Client: How does a nanobody grip a helical surface crowded with acidic side chains, with a tryptophan, some alanines and a few basic residues among them? My target is a bAvd-like domain-containing protein from the Parcubacteria group.

Target sequence: MYDLLKDVHVARRTFAKTEKYALGEKLENALLDVLLSILEAGRERHEWKVAAIEAALRNLEKARILIRLAWDTQQIHERRMSEWQAAGDKIGRMLGGWRKAS

Starting nanobody: QVQLVESGGGSVQAGGSLRLSCAASGSSFDLILTGWYRQAPGKQRELVAAINSDDITNYADFVKGRFTISRDNAKNTVYLQMNSLKPEDTAVYYCKAFVESRGGSVRSGVYWGQGTQVTVSS

Predicted complex (target, then binder):
């Protein structure tokens, strides 16, 4: 998760100025909220852990939509969009497994 | 930031009732899960009741039938109606919430209130 946030943070520098502070900011904030929710889930038990994992999954879905929008608006190339979506898929499967085991 | 402010604690005789409130201050967030914990002197903090954003509730076994948790989404407030109080219910009651940020300066995570004393006399 941290590596995806870092890659997005770095790539945001190349967004068009208007998108850097709109789309780029929203994407980075969604990914930050995924990371923070994962850390909270590590500190919690029972239904509070599940709530944190579900918040991470919701923010991950938001991030995946924003990644697609960044490609559709030509802020990232298809290769980068595919790489970020693949990372999101892996994180999503791990969170789903973690929720089931909780 | 989000702050949880409890109210409604106090002293009551056995068989009496109290209504606790927990108001979440701030904006640009959702309460995903809220609940009440209690801690009596010398005991571990224990779950009393919890309610999620779909109004699904969970109660500790010792509460069954006596307490009711509810929420008011418009006010970001959760309530614990405590009826048929017993001396064993004497404790500090804490509000706990899982907050999900919608943006801004609010961070997602677990927040605790400072607690409100409930004392039930024989």
């Amino acid at each position: 998760m941290y590596d995806l946030l870092k890659d997005v943070h770095v790539a945001r520098r190349t967004f068009a100025k208007t998108e850097k502070y709109a789309l780029g900011e929203k994407l980075e904030n969604a990914l930050l909220d995924v990371l923070l929710s994962i850390l909270e889930a590590g500190r919690e038990r029972h239904e509070w852990k599940v709530a944190a994992i579900e918040a991470a999954l919701r923010n991950l879905e938001k991030a995946r939509i924003l990644i697609r929008l960044a490609w559709d608006t030509q802020q990232i190339h298809e290769r980068r969009m595919s790489e970020w979506q693949a990372a999101g898929d892996k994180i999503g499967r791990m969170l789903g497994g973690w929720r089931k085991a909780s | 930031q989000v702050q949880l402010v409890e109210s409604g604690g106090g002293s009551v005789q056995a068989g009496g009732s109290l209504r606790l409130s927990c108001a979440a201050s701030g904006s640009s967030f959702d309460l995903i899960l809220t609940g009440w914990y209690r801690q009596a002197p010398g005991k571990q903090r224990e779950l009393v009741a919890a309610i999620n954003s779909d109004d699904i509730t969970n109660y500790a076994d010792f509460v069954k039938g006596r307490f009711t948790i509810s929420r008011d989404n418009a006010k970001n407030t959760v309530y614990l109606q405590m009826n048929s109080l017993k001396p064993e219910d004497t404790a500090v009651y804490y509000c706990k919430a899982f907050v999900e940020s919608r943006g801004g300066s609010v961070r997602s995570g677990v927040y605790w209130g400072q607690g409100t004393q409930v004392t039930v006399s024989s």

Consultant: It has to cover the nonpolar patch while leaving the surrounding charges either paired or in water. Every structure and outcome here comes from prediction, and none is measured. Numbering runs sequentially along each chain, without an antibody scheme.

At the start, binder L33, Y37, K96 and F98 surround target W48. Binder K96 and E100 form salt bridges with target E44 and R58 respectively, and binder N58 hydrogen-bonds to target E47. Each mutant is compared with the parent sequence, meaning the best design so far.

Client: What does V110N do, in the binder's CDR3 loop?

Consultant: It underperforms in silico. Valine rests against target E40 and E44, with its backbone hydrogen-bonded to E40. Asparagine hydrogen-bonds to both glutamates, but loses that backbone bond and the packing against E44. The new bonds may not repay the cost of stripping water from these polar groups.

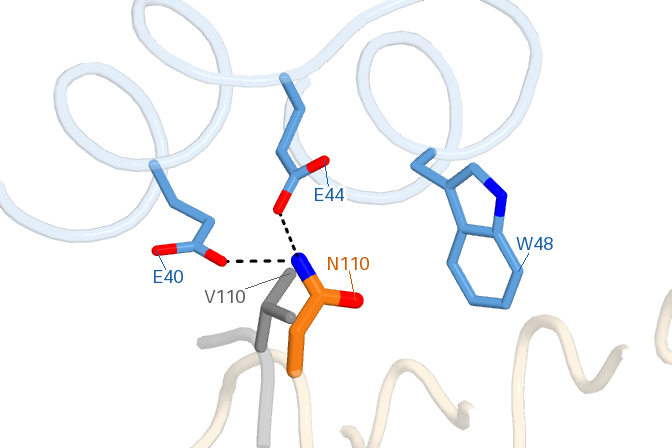
V110N beside target E40, E44 and W48, with the old side chain gray, the new one orange and target residues blue. The close-ups each come from a single predicted structure, whose polar contacts are dashed; the discussion ignores those that don't recur across predictions.

Client: And V110F, an aromatic ring at the same position?

Consultant: This mutant also underperforms the parent sequence. Phenylalanine touches target E40 and E44 and reaches W48 and A52, but the backbone bond to E40 goes, and binder F98 loses contact with W48. The ring probably competes with F98 for space. Valine stays.

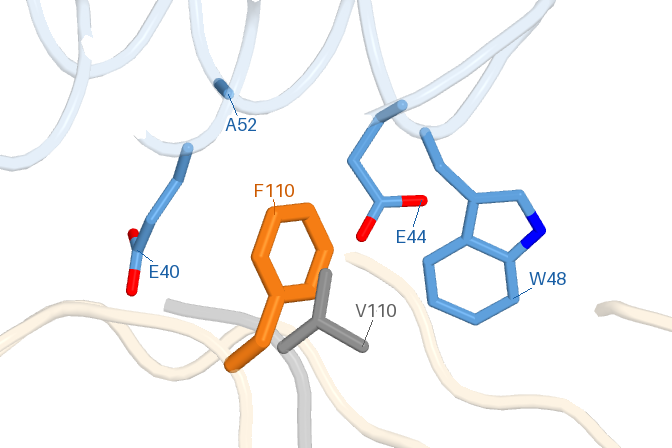
V110F with target E40, E44, W48 and A52.

Client: How does F98L fare, also in CDR3?

Consultant: The parent sequence outperforms it in silico. Phenylalanine spans target E40, W48, A51, A52 and A55, whereas leucine reaches only W48 and A51. Binder V110 also slips off target E44. Alanines leave a shallow nonpolar surface, which a broad ring seems to cover better.

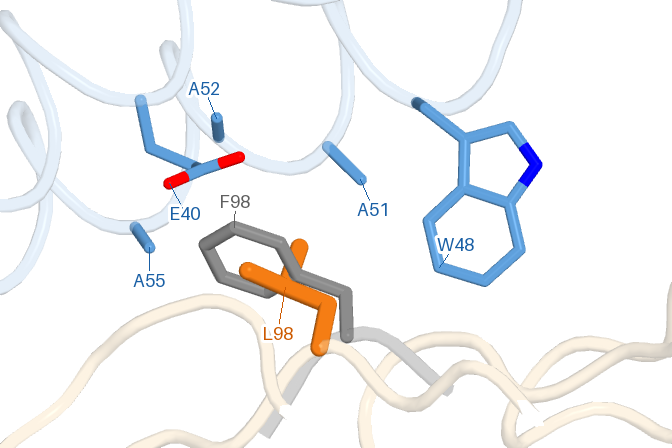
F98L with target E40, W48, A51, A52 and A55.

Client: What about G109F, further along that loop?

Consultant: It underperforms. Glycine only grazes target E40, and phenylalanine finds no lasting partner. Binder S105 gains a hydrogen bond to target D33, while binder V110 loses contact with target E44. The added bulk may shift the loop without burying anything useful itself.

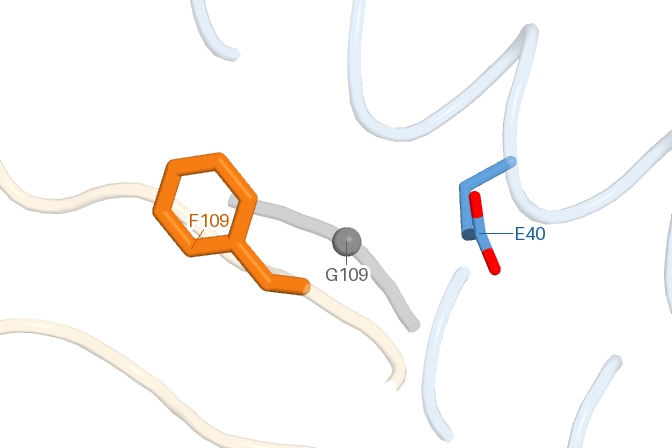
G109F with target E40.

Client: What happens with F98G?

Consultant: It underperforms by a wide margin, and no reliable bound arrangement emerges. Glycine has no side chain to lay across target W48 and the nearby alanines. Together with the leucine result, this suggests that predicted binding falls as coverage of the patch shrinks.

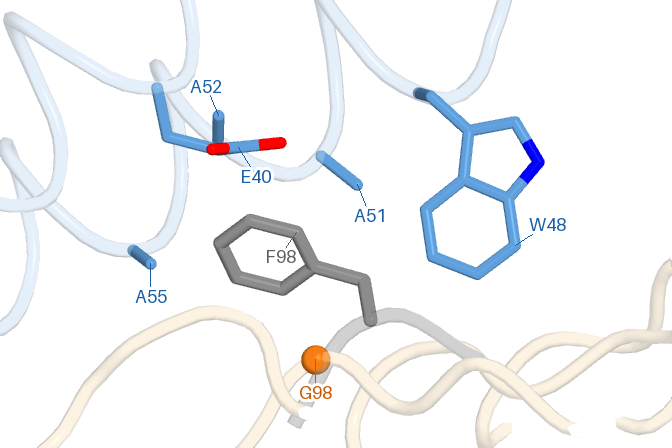
F98G with target E40, W48, A51, A52 and A55.

Client: And S108R, in CDR3?

Consultant: This one underperforms severely in silico. Serine just brushes target D33 and S37, and with arginine the nanobody cannot be placed with confidence. A positive charge near an aspartate sounds attractive, but the long side chain may simply not fit.

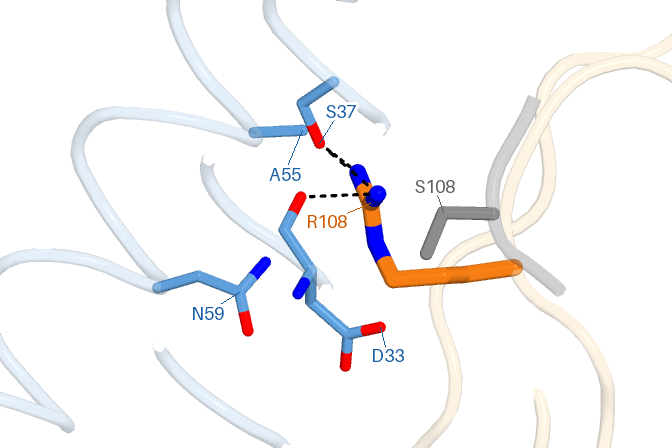
S108R with target D33, S37, A55 and N59.

Client: How about A97P, near the base of CDR3?

Consultant: The parent sequence far outperforms it. Alanine hardly meets target W48, but it sits between binder K96 and F98, which both lean on that tryptophan. The mutant has no dependable bound model. Proline restricts the backbone and removes its amide hydrogen, so it plausibly misaligns those neighbours.

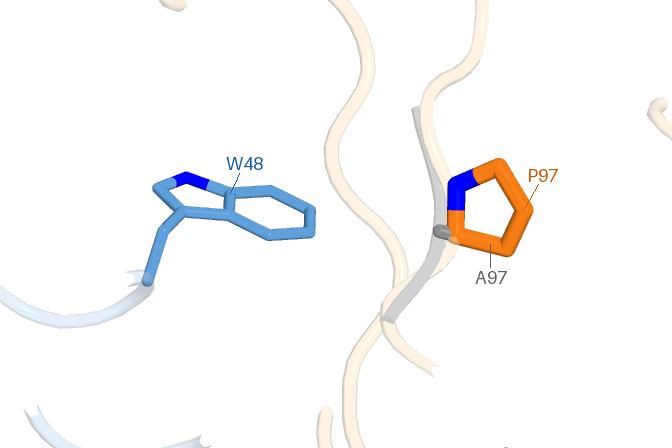
A97P laid onto the parent sequence's pose, with target W48.

Client: Turning to CDR1, what does G35I give?

Consultant: It underperforms heavily. Glycine lies at the very edge of contact with target W48, and isoleucine leaves the complex uncertain. The absence of a side chain here may be what makes room for the tryptophan.

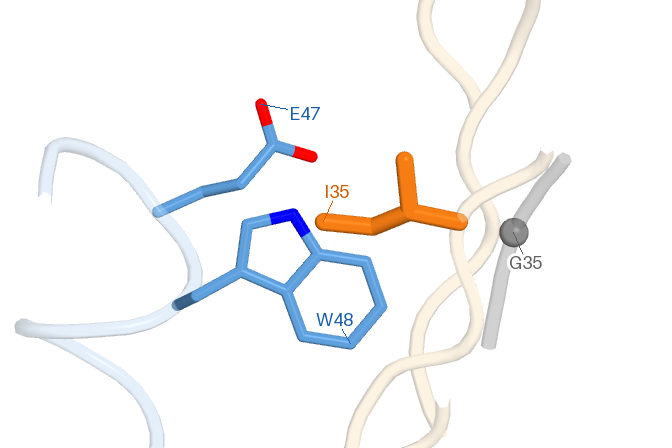
G35I laid onto the parent sequence's pose, with target E47 and W48.

Client: And T34W, next door?

Consultant: It performs about level with the parent sequence. Threonine and tryptophan alike only skim target W48, so the side chain probably points away from the interface. The change is not carried forward.

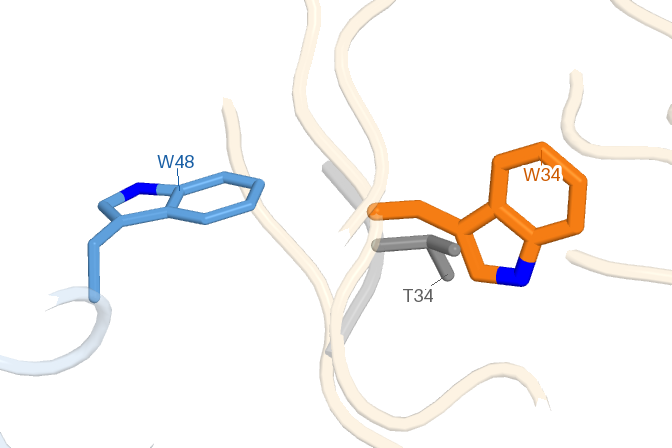
T34W with target W48.

Client: Back in CDR3, what about S101G?

Consultant: The result is essentially unchanged in silico. Serine has a marginal contact with target D33 and glycine has no consistent one, so this side chain appears to contribute little. The parent sequence keeps its serine.

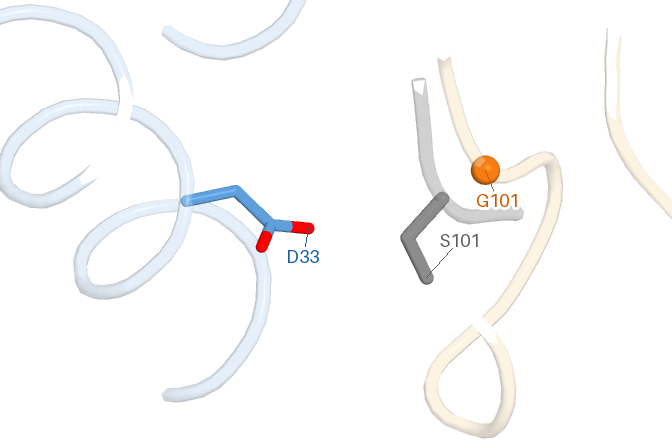
S101G with target D33.

Client: What comes of L33I+A50N, in CDR1 and CDR2?

Consultant: The pair outperforms in silico and becomes the parent sequence. Where alanine scarcely reaches target E47, N50 hydrogen-bonds to it and lies against both E47 and W48. I33 keeps leucine's contacts with those residues but gives up target A51, which binder I32 picks up.

Elsewhere, binder S108 settles against target D33 with a backbone hydrogen bond, while binder Y37 loses its bond to W48 and binder V110 its contact with target E44. An amide donor suits a glutamate, which could explain the gain, but neither change is tested alone, so neither can take the credit.

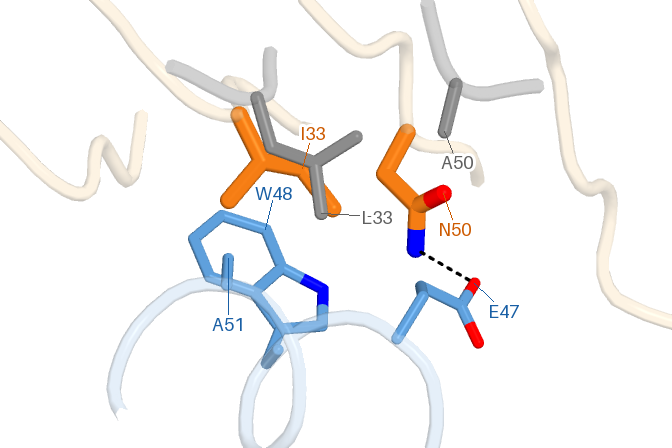
L33I+A50N with target E47, W48 and A51.

Client: On that background, how does G104L in CDR3 do?

Consultant: It underperforms. Glycine barely reaches target N29, while leucine lies against both E25 and N29, so the contacts do not explain the loss. Perhaps the loop needs glycine's flexibility, or these polar partners suit leucine poorly.

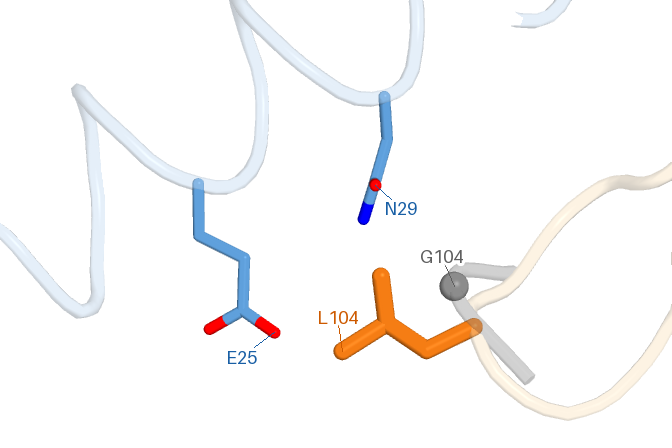
G104L with target E25 and N29.

Client: What about K96S, at the start of CDR3?

Consultant: This mutant underperforms drastically, with no trustworthy placement on the target. Lysine pairs its charged tip with target E44 and rests against W48. Serine is short and neutral, so it probably does neither job.

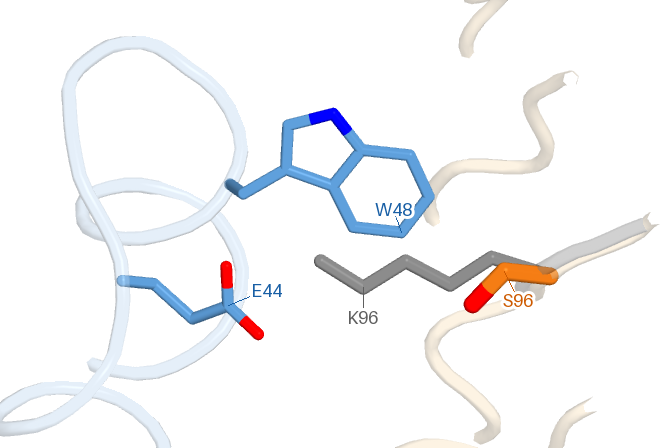
K96S laid onto the parent sequence's pose, with target E44 and W48.

Client: And S108T?

Consultant: It outperforms the parent sequence in silico and is carried forward. Serine sits against target D33 and bonds to it through the backbone. Threonine also hydrogen-bonds to D33, though without that packing, and binder E100 loses its packing against target R58. These contacts do not readily explain the gain. A small branched side chain might steady the loop in a space too tight for arginine.

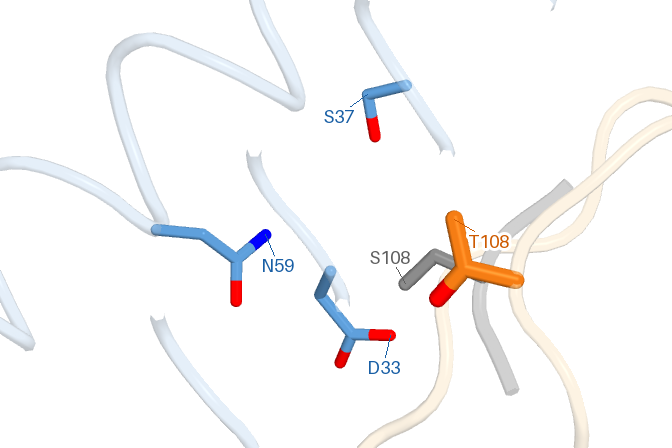
S108T with target D33, S37 and N59.

Client: What does G103D do, in the middle of CDR3?

Consultant: It outperforms too, and joins the parent sequence. Glycine has no persistent target contact, whereas D103 hydrogen-bonds through the backbone to target N29. Binder R107 gains a salt bridge with target E40, and the backbone bond between binder V110 and E40, seen in the starting design, reappears. The aspartate may act indirectly, by favoring a loop shape that presents these groups.

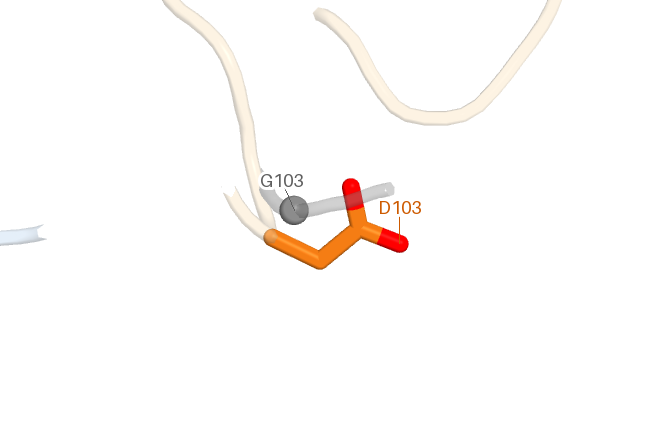
G103D, with no target residue close enough to be drawn.

Client: How does K96N fare?

Consultant: It underperforms by a large margin in silico. As with serine, no convincing complex forms in the model. Asparagine can hydrogen-bond, but it lacks the charge and length that lysine brings to target E44 and W48, and that likely accounts for the drop. Lysine stays.

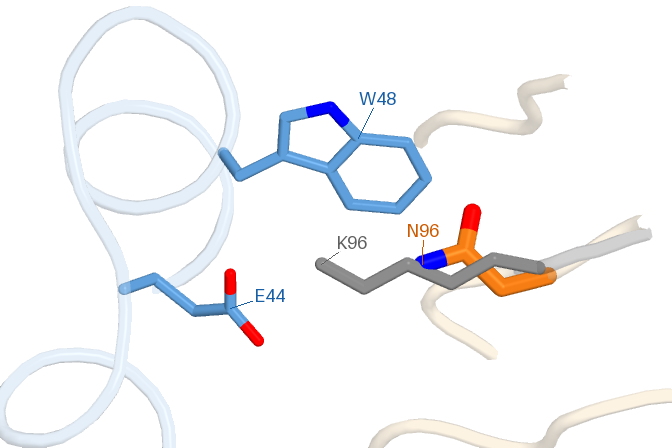
K96N laid onto the parent sequence's pose, with target E44 and W48.

Client: Which design comes out best overall?

Consultant: The one carrying L33I+A50N+G103D+S108T. It far outperforms the starting nanobody in silico, and its interface is predicted with confidence.

Final sequence: QVQLVESGGGSVQAGGSLRLSCAASGSSFDLIITGWYRQAPGKQRELVANINSDDITNYADFVKGRFTISRDNAKNTVYLQMNSLKPEDTAVYYCKAFVESRDGSVRTGVYWGQGTQVTVSS

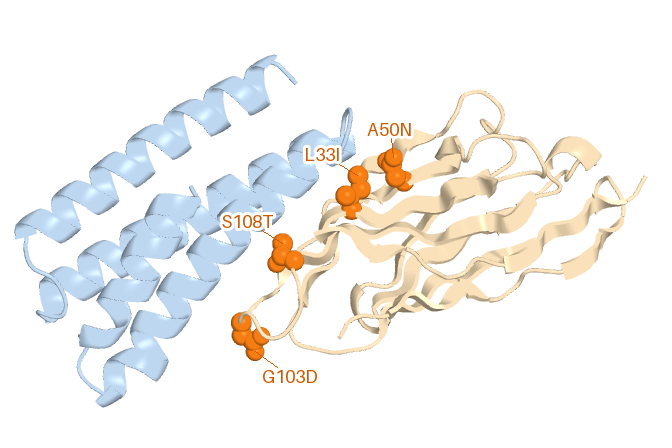
The whole final complex, with the target pale blue, the binder pale orange and the side chains that differ from the start as orange spheres.

Client: So what does this target want from a binder?

Consultant: The predictions favor a close fit around target W48, ringed by polar partners. At the centre, they favor a broad aromatic side chain at binder 98 to cover W48 and the alanines, and a long positive one at 96 to pair with target E44. Nonpolar I33 and the amide of N50 are favored as a pair beside target E47 and W48, with binder N58 also bonding to E47.

Around that core, binder E100 meets target R58 and N59, binder R107 pairs with target E40, and binder D103 makes a backbone bond to target N29. Small, polar threonine is favored at binder 108, facing target D33, and compact, nonpolar valine at 110, against target E40.

In the binder, the predictions argue against shrinking F98 or K96, putting proline at 97 or arginine at 108, swapping V110 for an amide or a ring, and replacing G35, G104 or G109 with bulky nonpolar residues. Extra contacts alone do not ensure better predicted binding, so judge each change by what it does to its neighbours as well.